Substitutions in a minibinder against fungal NatC

The target is the fungal N-terminal methionine N(alpha)-acetyltransferase NatC.

Target sequence: MTDTDAKVVIDENAIVKKDDQTNISYIRYQCEAQLKSLIKLIENDLSEPYSIYTYRYFIHQWPNLCFLAMDGDECVGVIICKLDSHKDRLRGYIAMLAVAKDYRKRRIGSTLVKLAIDEMKANDADEIVLETELTNVGALSLYHRLGFIRDKRLFRYYLNGVDAFRLKLFPKTMTESHRAS

Starting binder sequence: NKKKEKIEELFEQLYEILEKVKKNSSNSEEATKLYFQAVKKQKSSDEGNLESLIEYLEKVLKEFKKYL

Predicted structure:
Amino acid sequence: MTDTDAKVVIDENAIVKKDDQTNISYIRYQCEAQLKSLIKLIENDLSEPYSIYTYRYFIHQWPNLCFLAMDGDECVGVIICKLDSHKDRLRGYIAMLAVAKDYRKRRIGSTLVKLAIDEMKANDADEIVLETELTNVGALSLYHRLGFIRDKRLFRYYLNGVDAFRLKLFPKTMTESHRAS
Amino acid sequence: NKKKEKIEELFEQLYEILEKVKKNSSNSEEATKLYFQAVKKQKSSDEGNLESLIEYLEKVLKEFKKYL
Repeated sequence: MTDTDAKVVIDENAIVKKDDQTNISYIRYQCEAQLKSLIKLIENDLSEPYSIYTYRYFIHQWPNLCFLAMDGDECVGVIICKLDSHKDRLRGYIAMLAVAKDYRKRRIGSTLVKLAIDEMKANDADEIVLETELTNVGALSLYHRLGFIRDKRLFRYYLNGVDAFRLKLFPKTMTESHRAS
Repeated sequence: NKKKEKIEELFEQLYEILEKVKKNSSNSEEATKLYFQAVKKQKSSDEGNLESLIEYLEKVLKEFKKYL
């Protein structure tokens, strides 16, 4: 029992949420072996494949802000973030959110974002930002439901000439509102 | 392809220098900002614009070597 409890604690440290209806487990990034799985997910989904050193930049500096959605041993979703100074504020940044095509409409994307928001909020983020294509209705709807507002339109942000929206969330506003009572 | 391999090589060099600068130099904040700008440039690139990305990364690498 004690040995089994210690192994469950190790597994519990990796698993931050389990969705019993979908059998999806949400884990925090643990090791380099998981990096191969998340890259494969991104490449298969026709996402922008980055240099491995781009992923390592985020993950090695902010491993606690990288969450994976797992179906058994298969990575079916990933979020990669950073939390760093921006001027006189602490700014969270969502660098990547990817969900395997066959796993969409199971709220995996919103669950990953909420986990990242909760972690950045717990680390005193003043704001959380991201960029997305203005035509990406699904992403815009997802982030709007989570409290993100449109901060600005970025003209020709992408080299193919497509504009982006910068979306912003203020995580401390809800906490301060609750405590004002 | 050759352009993607070149980009990977450039990011490898940038990353290795960044880690040294973060540990040993007062230029850590500037280097970190430039590295993040390189990452964002990659995020905004597509396969039709990889030459522009390579040129950008080569300029950043030149600046990074000055920090050593």

Every structure and every change in binding described here is computed, not measured.

Can a binder carrying p.Glu8Phe and p.Phe36Pro out-bind the starting design, our first baseline? No, it is predicted to fall far short. In the baseline, Glu8 on helix 1 hydrogen-bonds to target Ser51 and Ile52, while Phe36 on helix 2 nestles among target Tyr57, Phe58, Lys82 and Tyr93. The variant cannot be placed reliably, so lost hydrogen bonds and a helix disrupted by proline are only plausible causes.

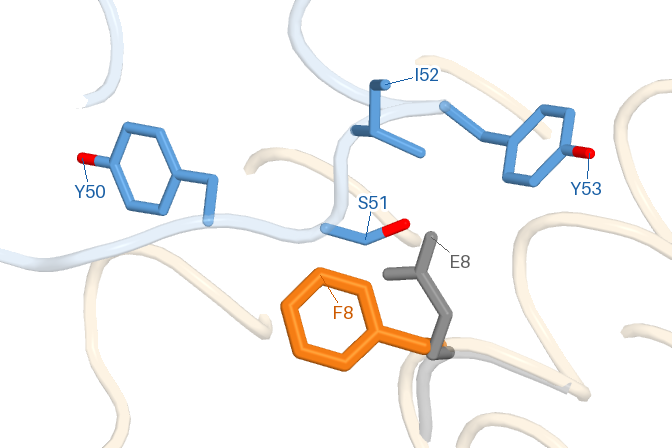
p.Glu8Phe overlaid on the baseline complex, with the old side chain gray, the new one orange and target Tyr50, Ser51, Ile52 and Tyr53 blue. Here and below, any dashes link polar atoms that lie close in one sampled model; some don't hold up in repeat predictions, and the text doesn't count them.

Does the variant with p.Phe11Thr, p.Thr32Ile, p.Lys40Ile and p.Ser44Met lose affinity? Yes, a large loss is predicted. The substitutions remove binder Lys40's salt bridge to target Glu131 and the binder Phe11 ring that rests on target Ser51. No dependable model of the complex emerges, and no single substitution can be blamed.

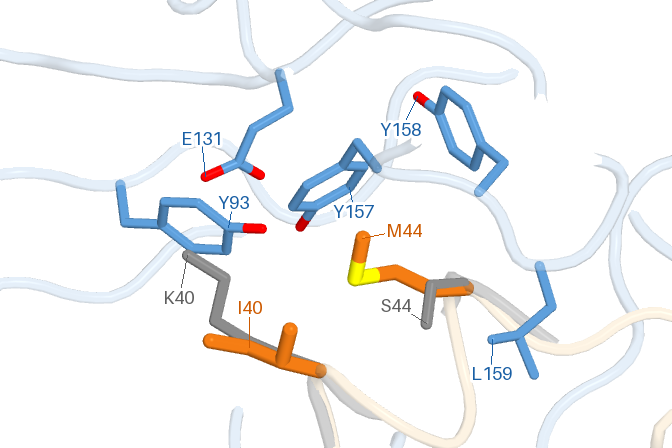
p.Lys40Ile and p.Ser44Met overlaid on the baseline complex, near target Glu131, Tyr158 and Leu159.

Does p.Lys43Met reduce binding? Yes, it sharply reduces predicted binding. Lys43, on binder helix 2, lies against target Tyr50 and hydrogen-bonds to the backbone of target Ala95. Methionine's side chain cannot donate that bond, which may matter in this baseline, but the variant's placement is too uncertain to tell.

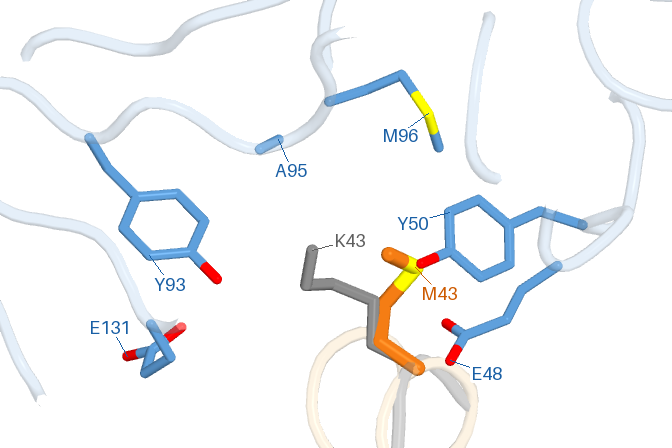
p.Lys43Met overlaid on the baseline complex, near target Tyr50 and Ala95.

How does p.Thr32Ser look for binding? Very promising: predicted binding improves greatly, and this becomes the baseline. On helix 2, threonine grazes target Tyr57 and Asp84, while serine, a methyl group smaller, grazes only Tyr57. Binder Phe11 gains contact with target Tyr53, and binder Glu8 loses its bond to target Ile52. These small shifts do not explain so large a gain.

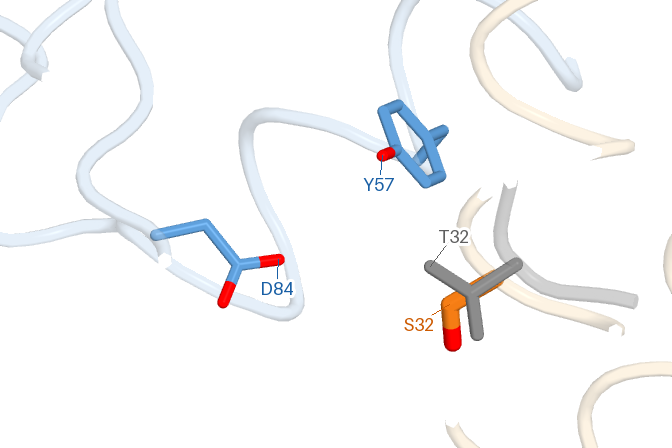
p.Thr32Ser beside target Tyr57 and Asp84.

What does p.Gln42Trp do to complex formation? Complex formation is predicted to be strongly disfavoured. Gln42, on binder helix 2, touches target Tyr50 and hydrogen-bonds to target Thr54. Tryptophan spreads across target Pro49, Tyr50, Ser51 and Thr54 without that bond, and binder Phe11 leaves target Tyr53. A polar fit seems to matter more here than bulk.

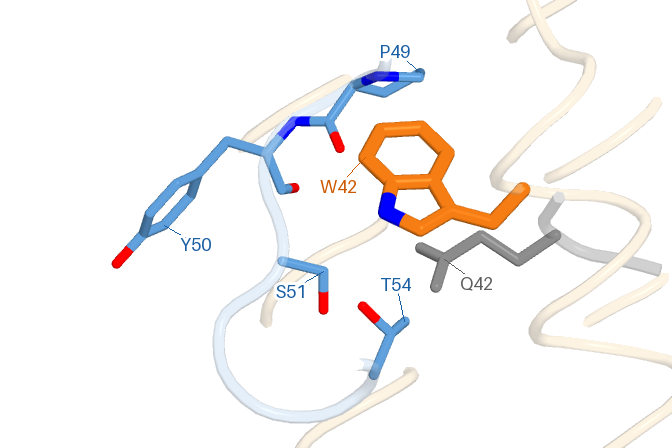
p.Gln42Trp among target Pro49, Tyr50, Ser51 and Thr54.

Are p.Gln37Glu and p.Leu50Arg expected to increase affinity? Yes, an increase is expected, and both join the baseline. Binder position 37 makes no lasting target contact either way. On helix 3, Leu50 only brushes target Glu48, whereas arginine forms a salt bridge with it. That pairing is the likelier cause, though the trial does not isolate it.

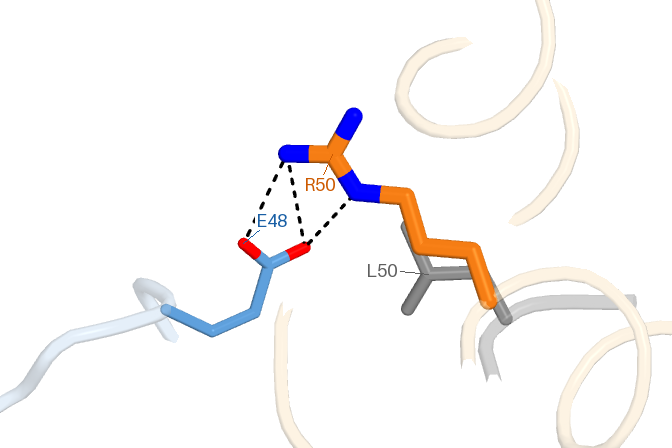
p.Leu50Arg beside target Glu48.

Can the variant with p.Phe11Trp, p.Val39Leu, p.Gln42Ile and p.Asn49Phe out-bind the baseline? No, its predicted binding is far weaker. All the new side chains reach the target, but isoleucine lacks binder Gln42's hydrogen bonds to target Ser51 and Thr54, and binder Lys43 no longer nestles against target Tyr50 and Ala95. Added hydrophobic surface apparently fails to compensate.

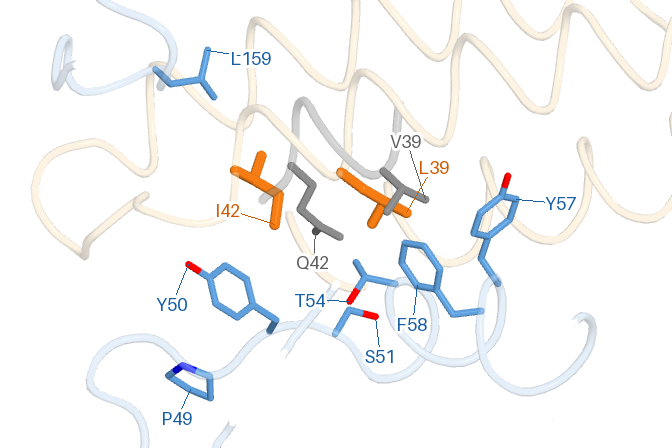
p.Val39Leu and p.Gln42Ile near target Tyr50, Thr54, Tyr57 and Phe58.

Does the p.Lys43Glu variant lose affinity? Yes, much of its predicted affinity is lost. Glutamate gives up lysine's contacts with target Tyr50 and Ala95 and bonds to target Thr54 instead, while binder Tyr15 loses its bond to target His60. A negative charge probably suits this site poorly, with acidic target residues nearby.

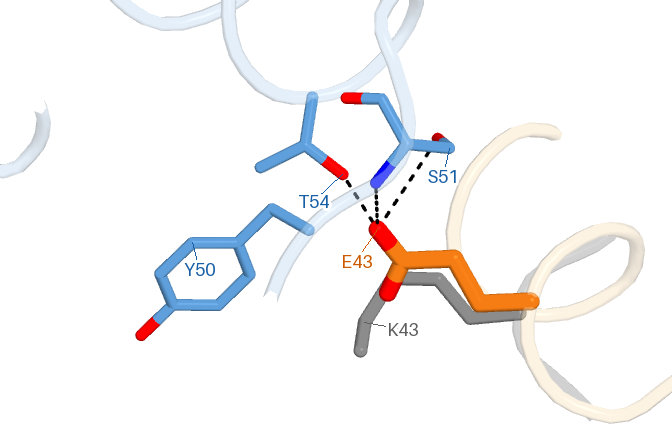
p.Lys43Glu near target Tyr50, Ser51 and Thr54, with the old binder overlaid on the new complex.

Does p.Glu12Lys reduce binding? No, predicted binding holds, and the baseline stays as it is. Either side chain leans from helix 1 onto target Tyr53, suggesting that this contact depends on the carbon stem more than on the charge.

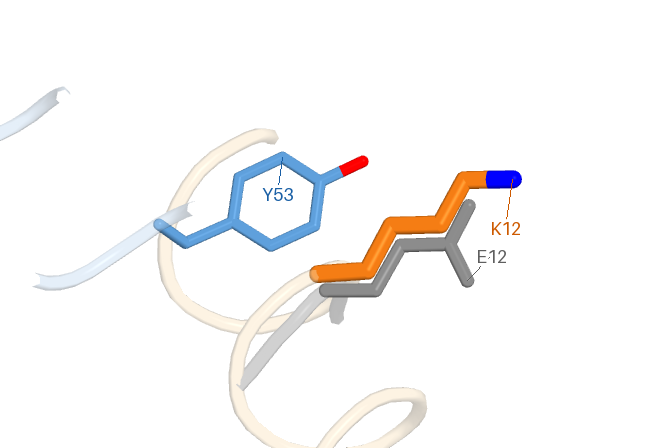
p.Glu12Lys beside target Tyr53.

How do p.Tyr15Gln and p.Ser45Gly look for binding? Poor; modelled binding deteriorates greatly. Tyr15, on binder helix 1, lies across target Tyr53, Arg56 and Tyr57 and hydrogen-bonds to target His60, while glutamine retains only Tyr53. Losing the ring is the likelier cause, although glycine also drops a faint contact with target Leu159 and may loosen the binder's loop.

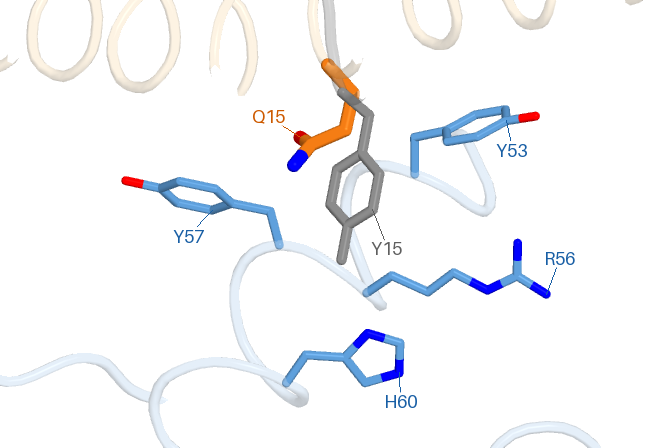
p.Tyr15Gln among target Tyr53, Arg56, Tyr57 and His60.

What do p.Lys22Met, p.Tyr35Phe, p.Ser44Arg and p.Asp46Gly do to complex formation? It is predicted to be favoured, and all four enter the baseline. At the end of binder helix 2, Arg44 keeps serine's backbone bond to target Leu159 but trades contact with target Tyr158 for contact with Tyr157 and a hydrogen bond to its backbone. Binder Phe35 replaces a hydrogen bond to target Tyr53 with nonpolar contact, while binder positions 22 and 46 remain peripheral. The credit belongs to the set.

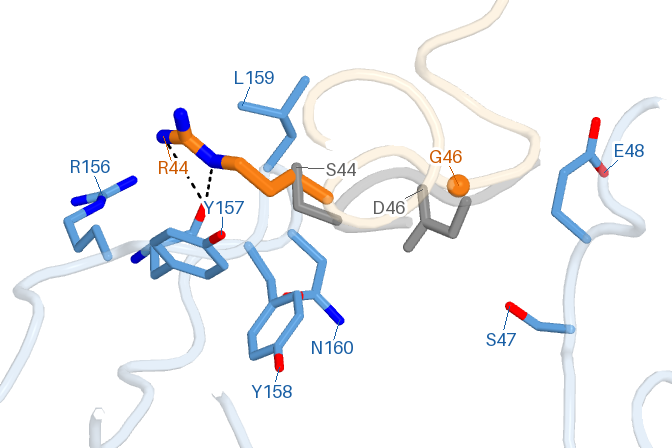
p.Ser44Arg and p.Asp46Gly near target Glu48, Tyr157, Tyr158 and Leu159.

Are p.Phe11Leu and p.Glu12Lys expected to increase affinity? No; a decrease is expected. On helix 1, leucine loses phenylalanine's contact with target Tyr53, and lysine loses the hydrogen bond that glutamate now makes to the same residue. Since p.Glu12Lys alone is neutral on an earlier baseline, the missing ring is the stronger suspect.

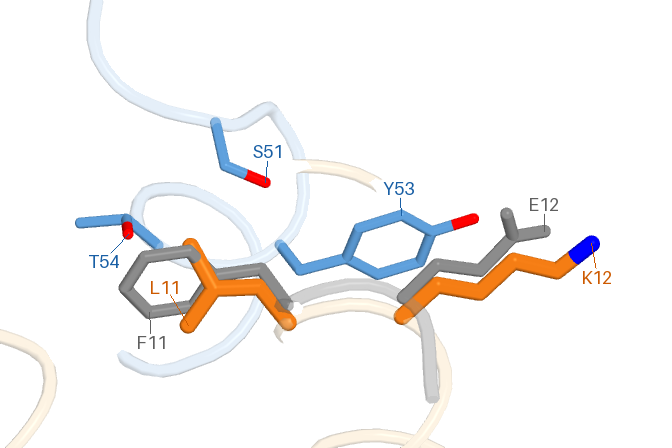
p.Phe11Leu and p.Glu12Lys near target Ser51, Tyr53 and Thr54.

Can the variant with p.Glu8Gln, p.Met22Lys, p.Glu29Lys and p.Lys43Met out-bind the baseline? No, it is predicted to tie and is not kept. Binder Gln8 preserves the hydrogen bond to target Ser51, while binder Lys29 loses one to target Ser85. Binder Met43 settles against target Tyr50, Phe58 and Ala95, perhaps offsetting its missing hydrogen bond. Methionine is thus tolerated here, unlike in the starting design.

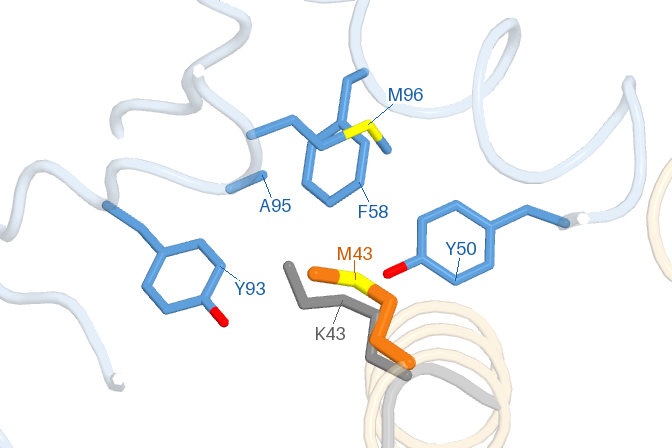
p.Lys43Met among target Tyr50, Phe58 and Ala95.

Does the variant with p.Glu8Arg, p.Phe36Glu, p.Gln42Ile and p.Arg44Ala lose affinity? Yes, the computed loss is large. Binder Glu36 gains a salt bridge to target Lys82 but puts a charge against target Tyr57 and Phe58, where a ring probably fits better. Binder positions 8, 42 and 44 also give up hydrogen bonds to target Ser51, Thr54 and Tyr157, so several causes are possible.

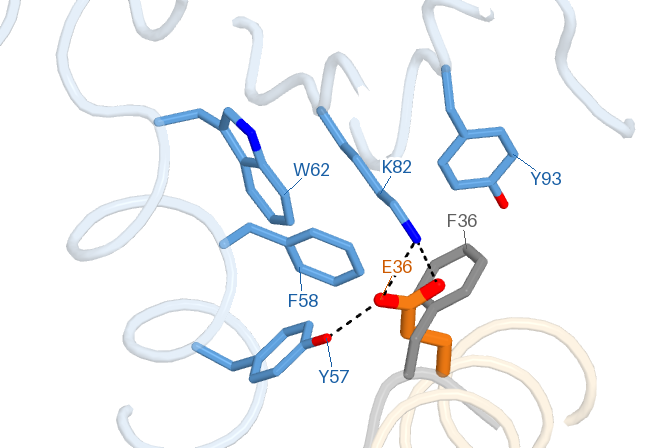
p.Phe36Glu among target Tyr57, Phe58, Lys82 and Tyr93.

Do p.Glu8Asn, p.Phe11Met, p.Lys43Met and p.Ser45Asn reduce binding? Yes, they reduce it in the prediction. The shorter binder Asn8 makes no hydrogen bond to target Ser51, and binder positions 8 and 11 both let go of target Tyr53. These losses may outweigh the closer contacts of binder Met43 with target Phe58 and binder Asn45 with target Leu159.

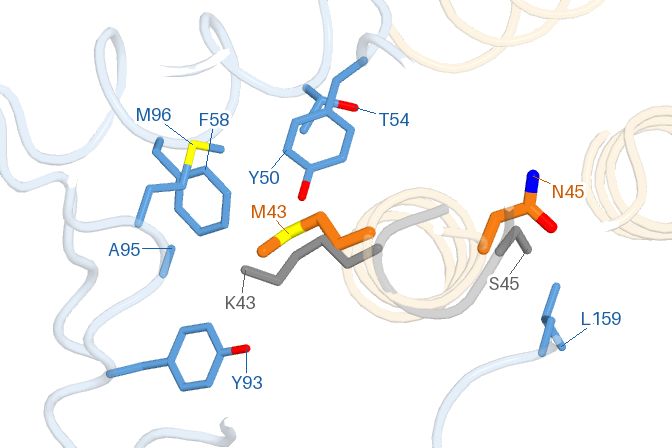
p.Lys43Met and p.Ser45Asn near target Tyr50, Phe58, Ala95 and Leu159.

How does p.Glu8Met look for binding? Poor; predicted binding falls steeply. Methionine touches target Tyr50 and Ser51 but lacks glutamate's hydrogen bond to Ser51 and its contact with target Tyr53. Binder Phe11 also leaves Tyr53, and binder Gln42 loses its bond to Ser51, suggesting that a polar anchor at position 8 steadies its neighbours.

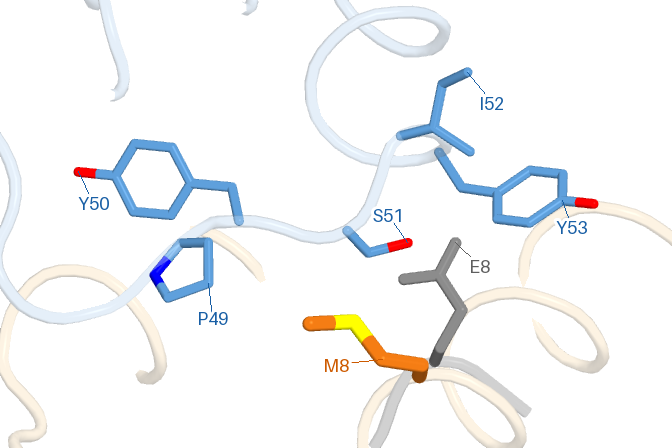
p.Glu8Met near target Tyr50, Ser51 and Tyr53.

What do p.Lys43Met and p.Ser45Ala do to complex formation? They are predicted to leave it essentially unaffected, so the baseline stands. Binder Met43 rests against target Tyr50 and Ala95 without lysine's hydrogen bond, and alanine, like serine, only skims target Leu159. The contacts do not explain why methionine costs so much more in the starting design.

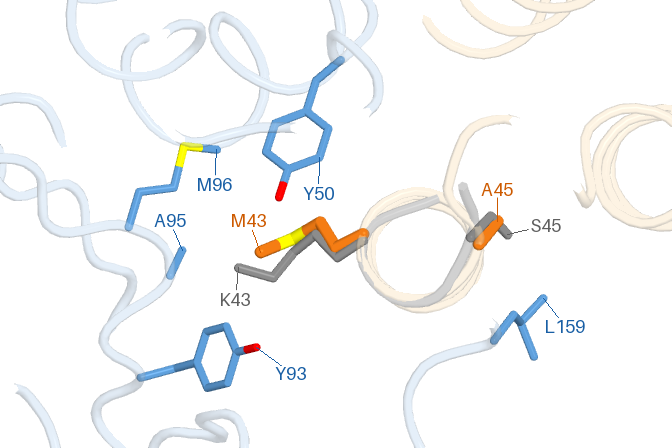
p.Lys43Met and p.Ser45Ala near target Tyr50, Ala95 and Leu159.

The best design overall carries p.Lys22Met, p.Thr32Ser, p.Tyr35Phe, p.Gln37Glu, p.Ser44Arg, p.Asp46Gly and p.Leu50Arg. It is predicted to bind far better than the start, with a confidently modelled interface.

Final binder sequence: NKKKEKIEELFEQLYEILEKVMKNSSNSEEASKLFFEAVKKQKRSGEGNRESLIEYLEKVLKEFKKYL

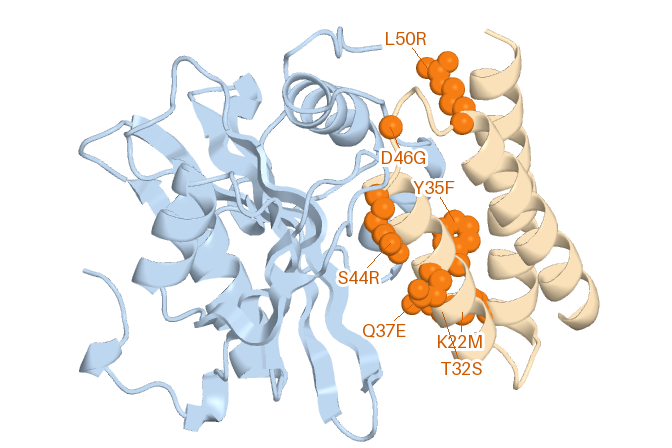
The whole final complex, with the target pale blue, the binder pale orange and the side chains that differ from the start as orange spheres.

The predictions favour a binder that covers the target's Tyr53, Tyr57 and Phe58 with aromatic and nonpolar side chains: Phe11, Tyr15 and Leu18 on helix 1, and Phe35, Phe36 and Val39 on helix 2. Beside that patch they favour hydrogen-bonding partners for target Ser51 and Thr54, namely glutamate (or perhaps glutamine) at binder position 8 and glutamine at 42. Serine is strongly preferred to threonine at binder position 32, for unclear reasons.

Further out, the favoured design pairs binder Lys40 and Arg50 with target Glu131 and Glu48, and binder Arg44 with the backbone of target Tyr157 and Leu159, though none of these is tested alone. Lysine is the safest choice at binder position 43, where methionine is tolerated only in some backgrounds. The predictions argue against glutamate at 43 and against hydrophobic replacements at 8 or 42. Less directly, through combined substitutions, they also argue against removing the rings at 11, 15 and 36.